The target was the GTP-eEF1A C-terminal domain-containing protein of an Acidimicrobiaceae bacterium, possibly just one domain of it. The site was a largely hydrophobic surface of strands and flanking loops, with a short helix at one edge.

Target sequence: MFSSPNEKPTIDNQFEATVCWMSDKTSLTAGSMLRIKHTTHTARALIVSVDFKIAVNDLSGRLVGDELAINEIGQVTMKTTESLIFDRYDENRATGSFILIDVSTNETVGAGMIGRPACFSAF

Starting design, a 69-residue helical minibinder: SKERLEEFKKEFEKNEEYYKENGGESPAIYFLIDLAFAIPERFEDDEEDLEEVMSKFLNMLEKFLKALQ

Structure prediction before any mutation:
């Protein structure tokens, strides 16, 4: 019944995540309240902060910014109403990924991965 | 439905090497590639949202590849 130490999932309701934003009507900022759909669960998610944005054309990768507009990617800290069960992204894509849904329009407005995937490591 | 989901997955798998060769060192491109494989399972019962999201996703990916040229 117990997982091995090398396969233990994380259970938490506050975590960092990488998000790409897909809405041309709103932007993502600290204080944004969304629905998050992760695995089989849907919960509410508060964006605590937009920590940095990811540059497309620069391997160093980080830009200063406090909001995500359409087609932008950034690292955020978020807090959910229910704890999520997840692995590091590079170990299990299905449990590390989520979508974000606008609570008023019910439209998908973003997608992301919990944690900081290895591809964001500086070379 | 699931049929369209599998079509998107197959198309992306066919082109994965192209995306990695033309942008795989960019953190943004690598992230988008990984999301493209992960996201479709979230939309299994909503074809319109799946098409909209995946279309935006592919458009974003191509835009980023162009920016790297």

Nothing was measured: the structures were predicted, and each effect came from comparing modelled interfaces. Every design was made from, and judged against, the best so far, called the reference. Edited residues always belong to the binder.

The first design combined Phe31 to Glu, Phe37 to Leu and Phe43 to Tyr, and predicted binding was weaker. It could not be placed reliably. Phe31, in helix 2, had rested against target Thr18, Cys20, Ile73, Met113 and Phe120, a mostly nonpolar patch where a charge would plausibly be costly. However, the loop residue Phe43 had also met target Ile99, so the cause was not isolated. Phe37 had no steady contact.

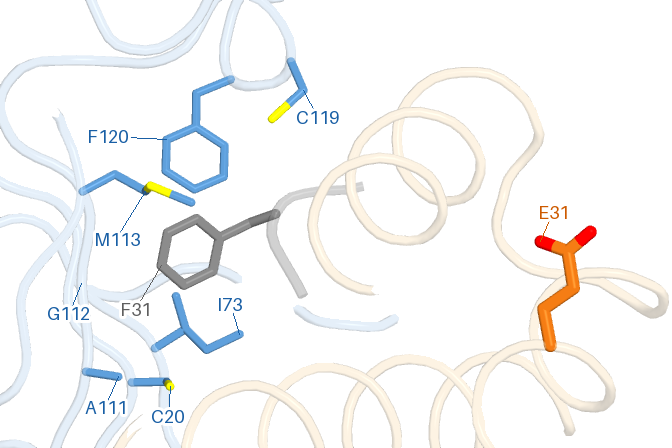
Phe31 to Glu, overlaid on the earlier pose near target Cys20, Ile73, Met113 and Phe120, with the old side chain gray, the new one orange and target residues blue. Dashes in these pictures mark polar contacts in a single prediction; only those that persist from model to model count as bonds in the text.

With Tyr30 to Lys, Phe37 to Glu and Ile39 to Trp, the modelled interface deteriorated sharply. No dependable pose emerged. In helix 2, Tyr30 had touched target Cys119 and Ile39 target Ala111. New charges or the bulky indole may have disturbed this face.

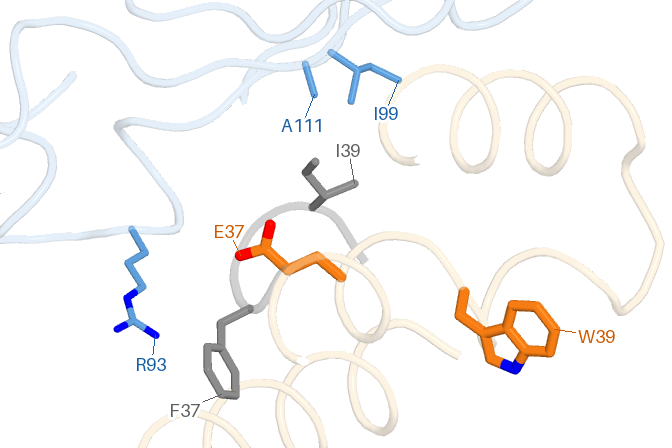
Ile39 to Trp and Phe37 to Glu, overlaid on the earlier pose near target Arg93, Ile99 and Ala111.

Phe31 to Trp, Arg42 to Asp and Phe57 to Leu made predicted binding much weaker. The placement became uncertain. Besides enlarging the ring at 31, the edits replaced a helix 2 arginine that hydrogen-bonded to target Ser97 and shrank a helix 3 side chain lying against target Met22. Their effects could not be separated here.

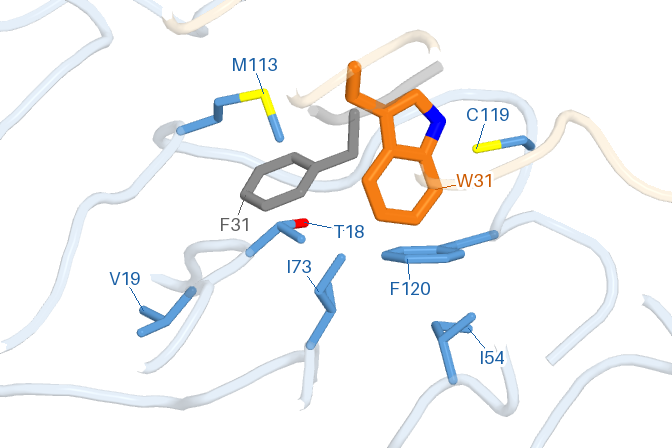
Phe31 to Trp, with target Thr18, Ile73, Met113 and Phe120.

The modelled interface deteriorated greatly after Leu35 to Ala, Phe43 to Leu and Ala67 to Lys. The pose was unresolved. Leu35, in helix 2, had covered target Ala111, Gly112 and Met113, and trimming it along with Phe43 probably removed useful hydrophobic surface. Ala67, in helix 3, had only grazed target Val56.

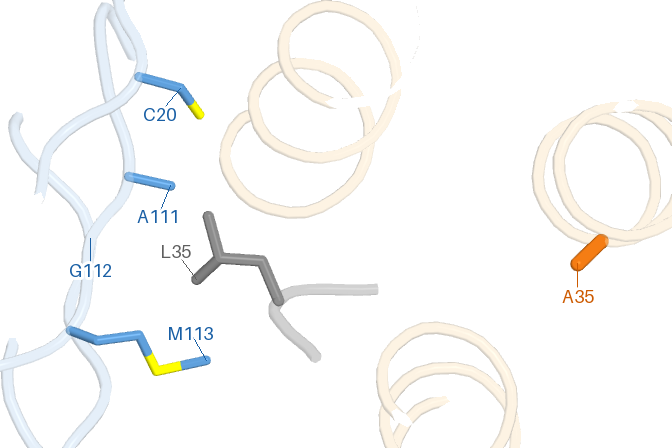
Leu35 to Ala, overlaid on the earlier pose near target Ala111, Gly112 and Met113.

Ala38 to Gln alone left predicted binding far weaker. This helix 2 alanine had sat just within reach of target Ser97 and Met113, and the new design found no reliable placement. There was probably too little room for glutamine.

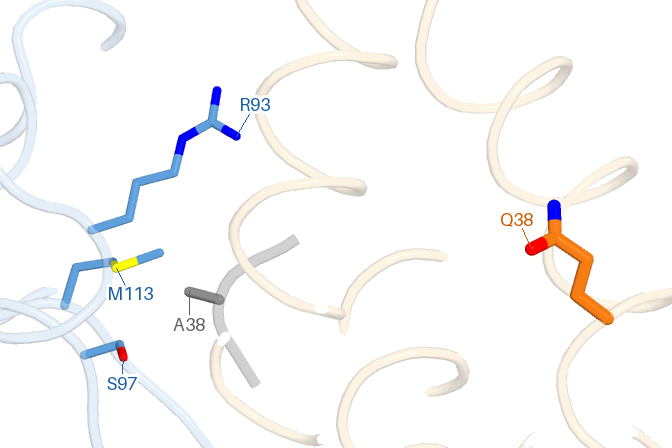
Ala38 to Gln, overlaid on the earlier pose near target Arg93, Ser97 and Met113.

For Pro27 to Phe, Asp34 to Phe and Ile39 to Asp, the modelled interface deteriorated severely. These helix 2 residues had met target Phe120, Met113 and Ala111, respectively. With no trustworthy pose, crowding by the rings and a charge beside nonpolar surface both remained possible causes.

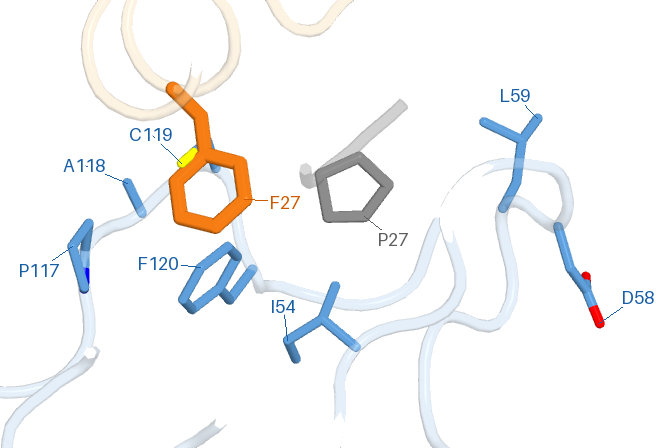
Pro27 to Phe, overlaid on the earlier pose near target Pro117, Cys119 and Phe120.

Leu68 to Ile left predicted binding essentially unchanged. Either side chain, at the end of helix 3, lay against target Asn57, suggesting tolerance of a different branching pattern. Binder Pro27 also reached target Cys119. The starting design remained the reference.

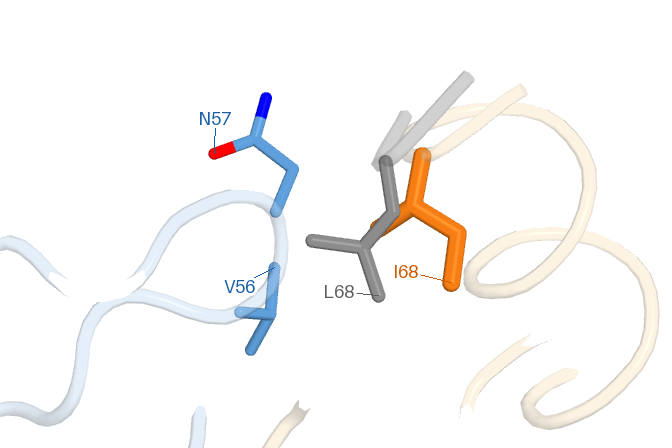
Leu68 to Ile, with target Val56 and Asn57.

Predicted binding was much weaker with Leu35 to Tyr, Glu41 to Val and Val53 to Leu. The binder could not be located with confidence. Tyrosine may have been too large for the target's Ala111 to Met113 stretch, though Val53, in helix 3, had also fitted against target Met22 and Thr108. Glu41 had no steady partner.

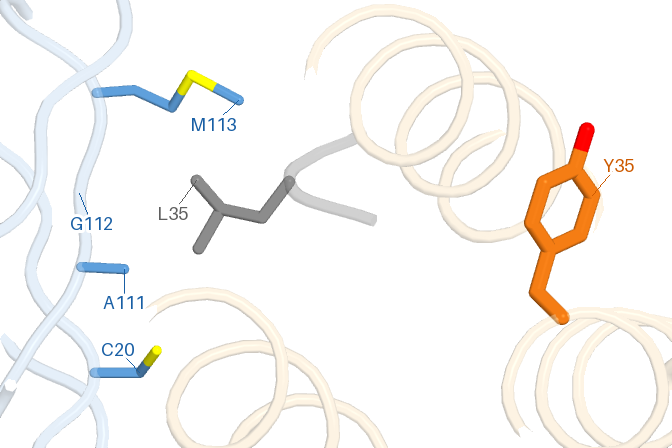
Leu35 to Tyr, overlaid on the earlier pose near target Ala111, Gly112 and Met113.

Asp49 to Arg improved the modelled interface. The aspartate, in helix 3, had only brushed target Thr108. Arginine lay along target Ile99 and Ile101 and hydrogen-bonded to Thr108 and to both the backbone and side chain of Asn106. Its long stem and polar tip apparently suited this mixed surface. Binder Asp45 also gained a salt bridge to target Lys37, and binder Lys56 a hydrogen bond to the target Thr108 backbone. This design became the reference.

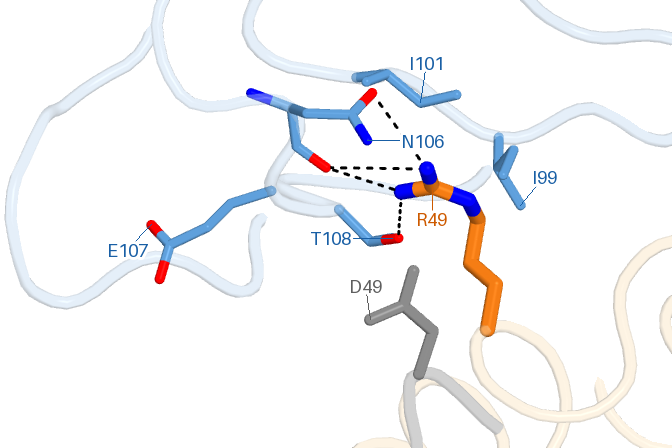
Asp49 to Arg, with target Ile99, Ile101, Asn106 and Thr108.

After Ser26 to Phe, predicted binding was weaker. In the reference, this loop serine had skimmed target Val56 and Leu59, whereas the ring kept only faint contact with Leu59. Binder Arg42 lost its hydrogen bond to target Ser97, while binder Glu52 gained bonds to target Thr108. A small polar residue may fit better just before helix 2.

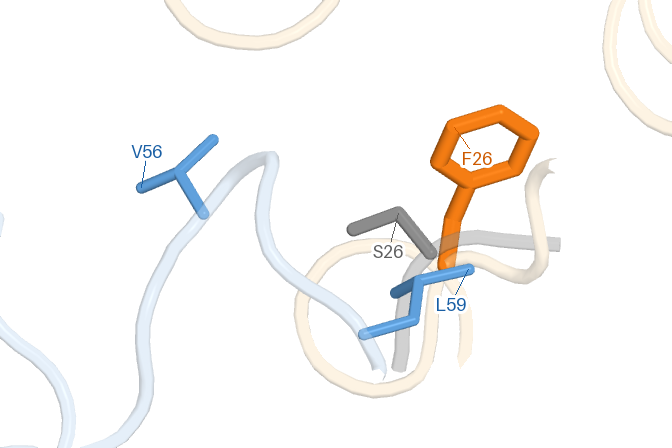
Ser26 to Phe, with target Val56 and Leu59.

Asn15 to Met, Arg42 to Asp and Phe57 to Leu made predicted binding much stronger. Asp42 gave up arginine's packing against target Thr39 and Ser97 but hydrogen-bonded to both the backbone and side chain of Ser97. Leu57 kept target Met22 and lost Ala111, while position 15, in helix 1, had no steady contact before or after. Binder Glu52 gained a hydrogen bond to target Thr108, and binder Val53 reached target Ile99.

Shorter side chains may have let the helices settle better, but no edit was isolated. Asp42 and Leu57 had fared poorly alongside Trp31, which cast suspicion on the tryptophan, although the backgrounds also differed at 15 and 49. All three edits entered the reference.

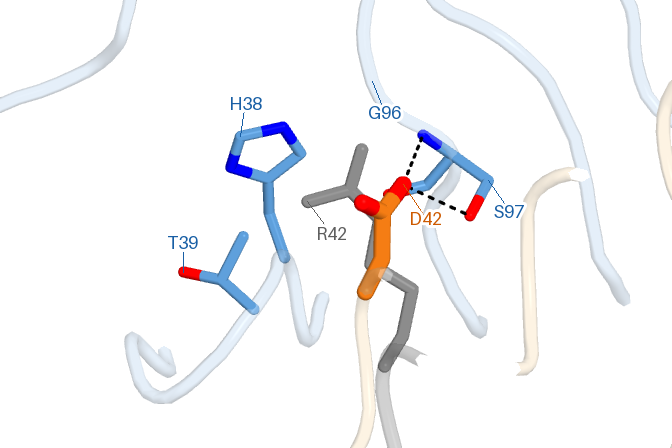
Arg42 to Asp, with target His38, Thr39, Gly96 and Ser97.

The modelled interface deteriorated with Gly23 to Pro, Ala38 to Ser and Lys63 to Thr. Ser38 met target Met113, where alanine had grazed target Ser97. Thr63, in helix 3, lost lysine's marginal contact with target Asn71, and loop position 23 had no steady partner. These small shifts did not explain the result.

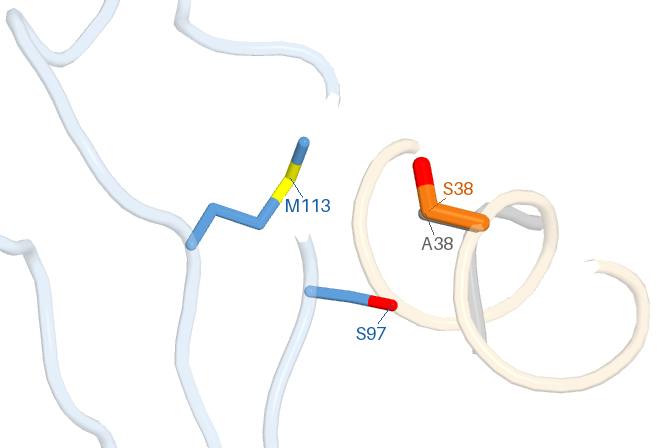
Ala38 to Ser, with target Ser97 and Met113.

Gly24 to Ile made no appreciable difference to predicted binding. Neither loop residue held a target contact, and although binder Asp46 gained a salt bridge to target Lys37, the edit was not kept.

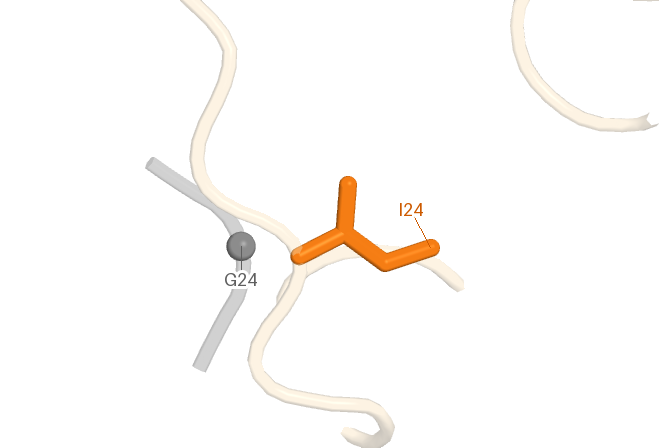
Gly24 to Ile, with no target residue close enough to draw.

Gly23 to Pro, this time alone, gave weaker predicted binding. The position still had no steady contact, and binder Ile39 even gained one with target Ser97. Proline may have restricted the loop leading into helix 2, which could also account for the earlier decline with this edit.

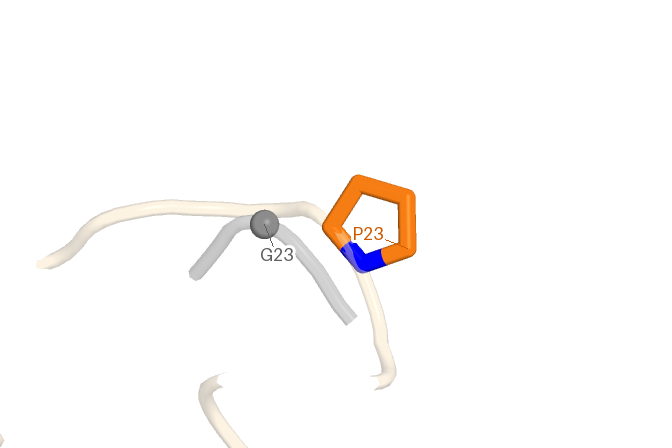
Gly23 to Pro, with no target residue near enough to show.

With Pro27 to Ala, the modelled interface held about level. Alanine kept target Phe120 but lost Phe123, suggesting that the latter contact mattered little. The reference retained proline.

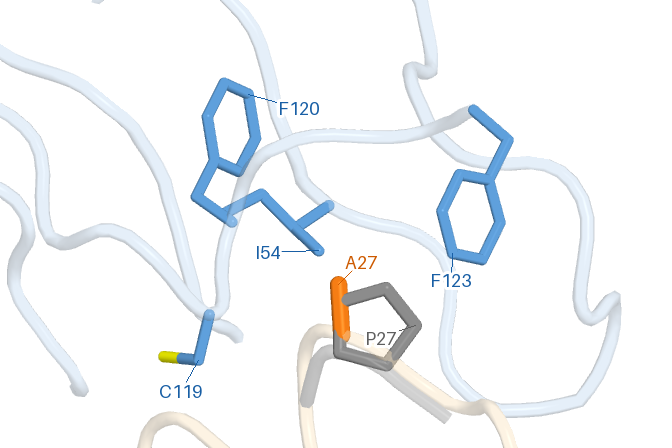
Pro27 to Ala, with target Cys119, Phe120 and Phe123.

Phe12 to Arg, Arg49 to Ser and Phe64 to Tyr left predicted binding far weaker. Ser49 hydrogen-bonded to target Lys37 but lost arginine's whole network, and binder Asp46 replaced Asp45 as that lysine's salt-bridge partner. Tyr64, in helix 3, kept target Val56 and Ile73 and hydrogen-bonded to the target Asn71 backbone. Position 12 had no steady contact, though a charge there might have unsettled helix 1. Losing Arg49 was a likely contributor.

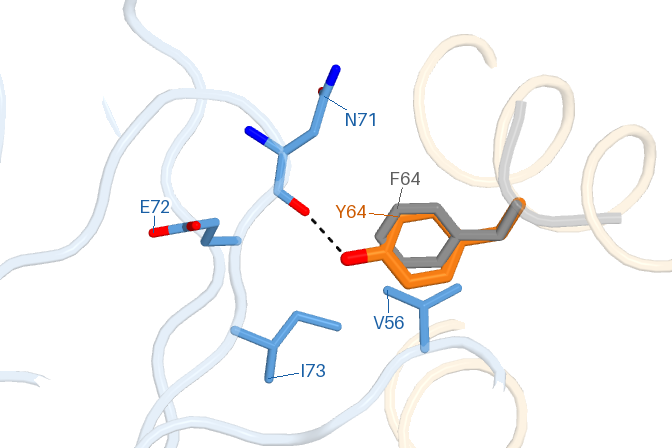
Phe64 to Tyr, with target Val56, Asn71 and Ile73.

Following Arg49 to Glu, Val53 to Tyr and Phe64 to Ile, the modelled interface deteriorated markedly. Glu49 traded arginine's contacts for a salt bridge to target Lys37, while binder Asp45 lost its own. Tyr53 spread from target Ile99 onto Met22, Thr108 and Ala111, but Ile64 kept only target Val56, losing Asn71 and Ile73. Binder Asp42 also lost its bond to the target Ser97 backbone. The new contacts evidently did not offset the losses.

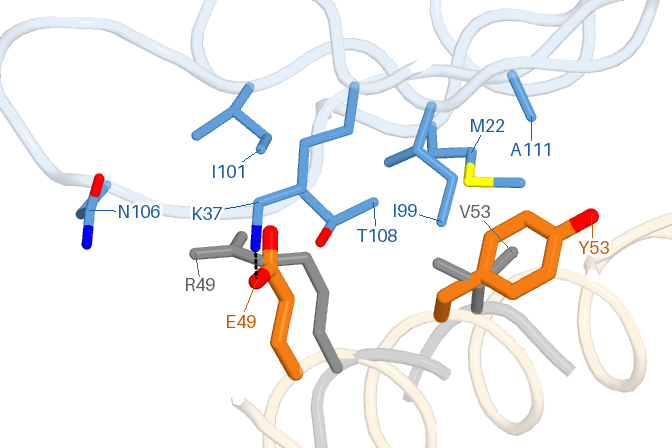
Arg49 to Glu and Val53 to Tyr, with target Met22, Lys37, Ile99, Asn106 and Thr108.

Predicted binding was much weaker for Phe31 to Trp, Leu32 to Phe and Phe43 to Glu. No convincing pose remained. Phe31 and Leu32 had shared target Cys20 and Ile73, while Phe43 had lain against target Lys37, His38, Ser97, Phe98 and Ile99. Crowding the first patch and stripping the ring from the second could each have contributed.

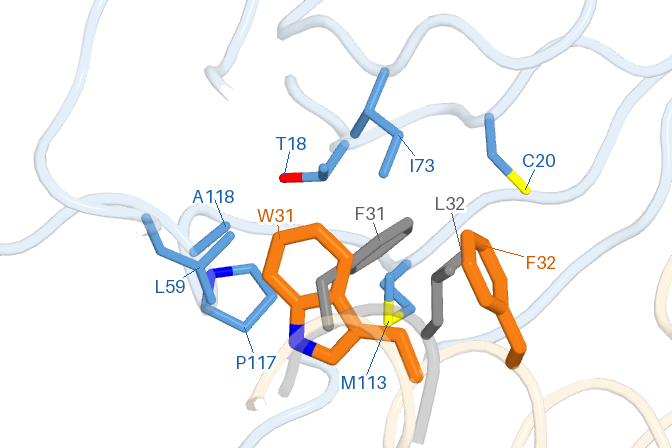
Phe31 to Trp and Leu32 to Phe, with target Thr18, Cys20, Ile73 and Met113.

The best design overall carried Asn15 to Met, Arg42 to Asp, Asp49 to Arg and Phe57 to Leu. Its modelled interface was confident, and predicted binding was much stronger than at the start.

Final sequence: SKERLEEFKKEFEKMEEYYKENGGESPAIYFLIDLAFAIPEDFEDDEERLEEVMSKLLNMLEKFLKALQ

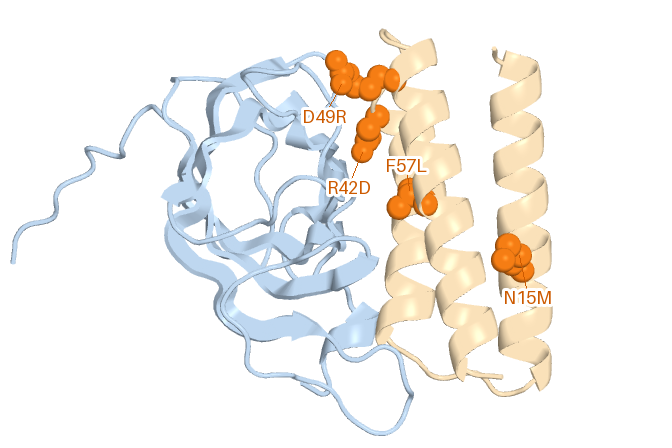
The final complex, with the target pale blue, the binder pale orange and side chains that differ from the start as orange spheres.

For this target, the predictions favored a hydrophobic binder face: Phe31, Leu32 and Leu35 over target Cys20, Ile73 and Ala111 to Met113, Phe43 against target Ile99, and Phe64 against target Val56 and Ile73. These preferences rested on contacts and combined edits. The clearest single gain was Arg49, long enough to cross target Ile99 and Ile101 and hydrogen-bond to Asn106 and Thr108. Asp42 at target Ser97 and Leu57 at target Met22 were favored only as part of a group with Met15.

The predictions also favored a small residue at 38, serine at 26 and glycine at 23, while tolerating Ile24, Ala27 and Ile68. They argued against Gln38, Phe26 and Pro23 and, less certainly, against charge or extra bulk at 31 and 39, resizing Leu35, or giving up Arg49 for a contact with target Lys37.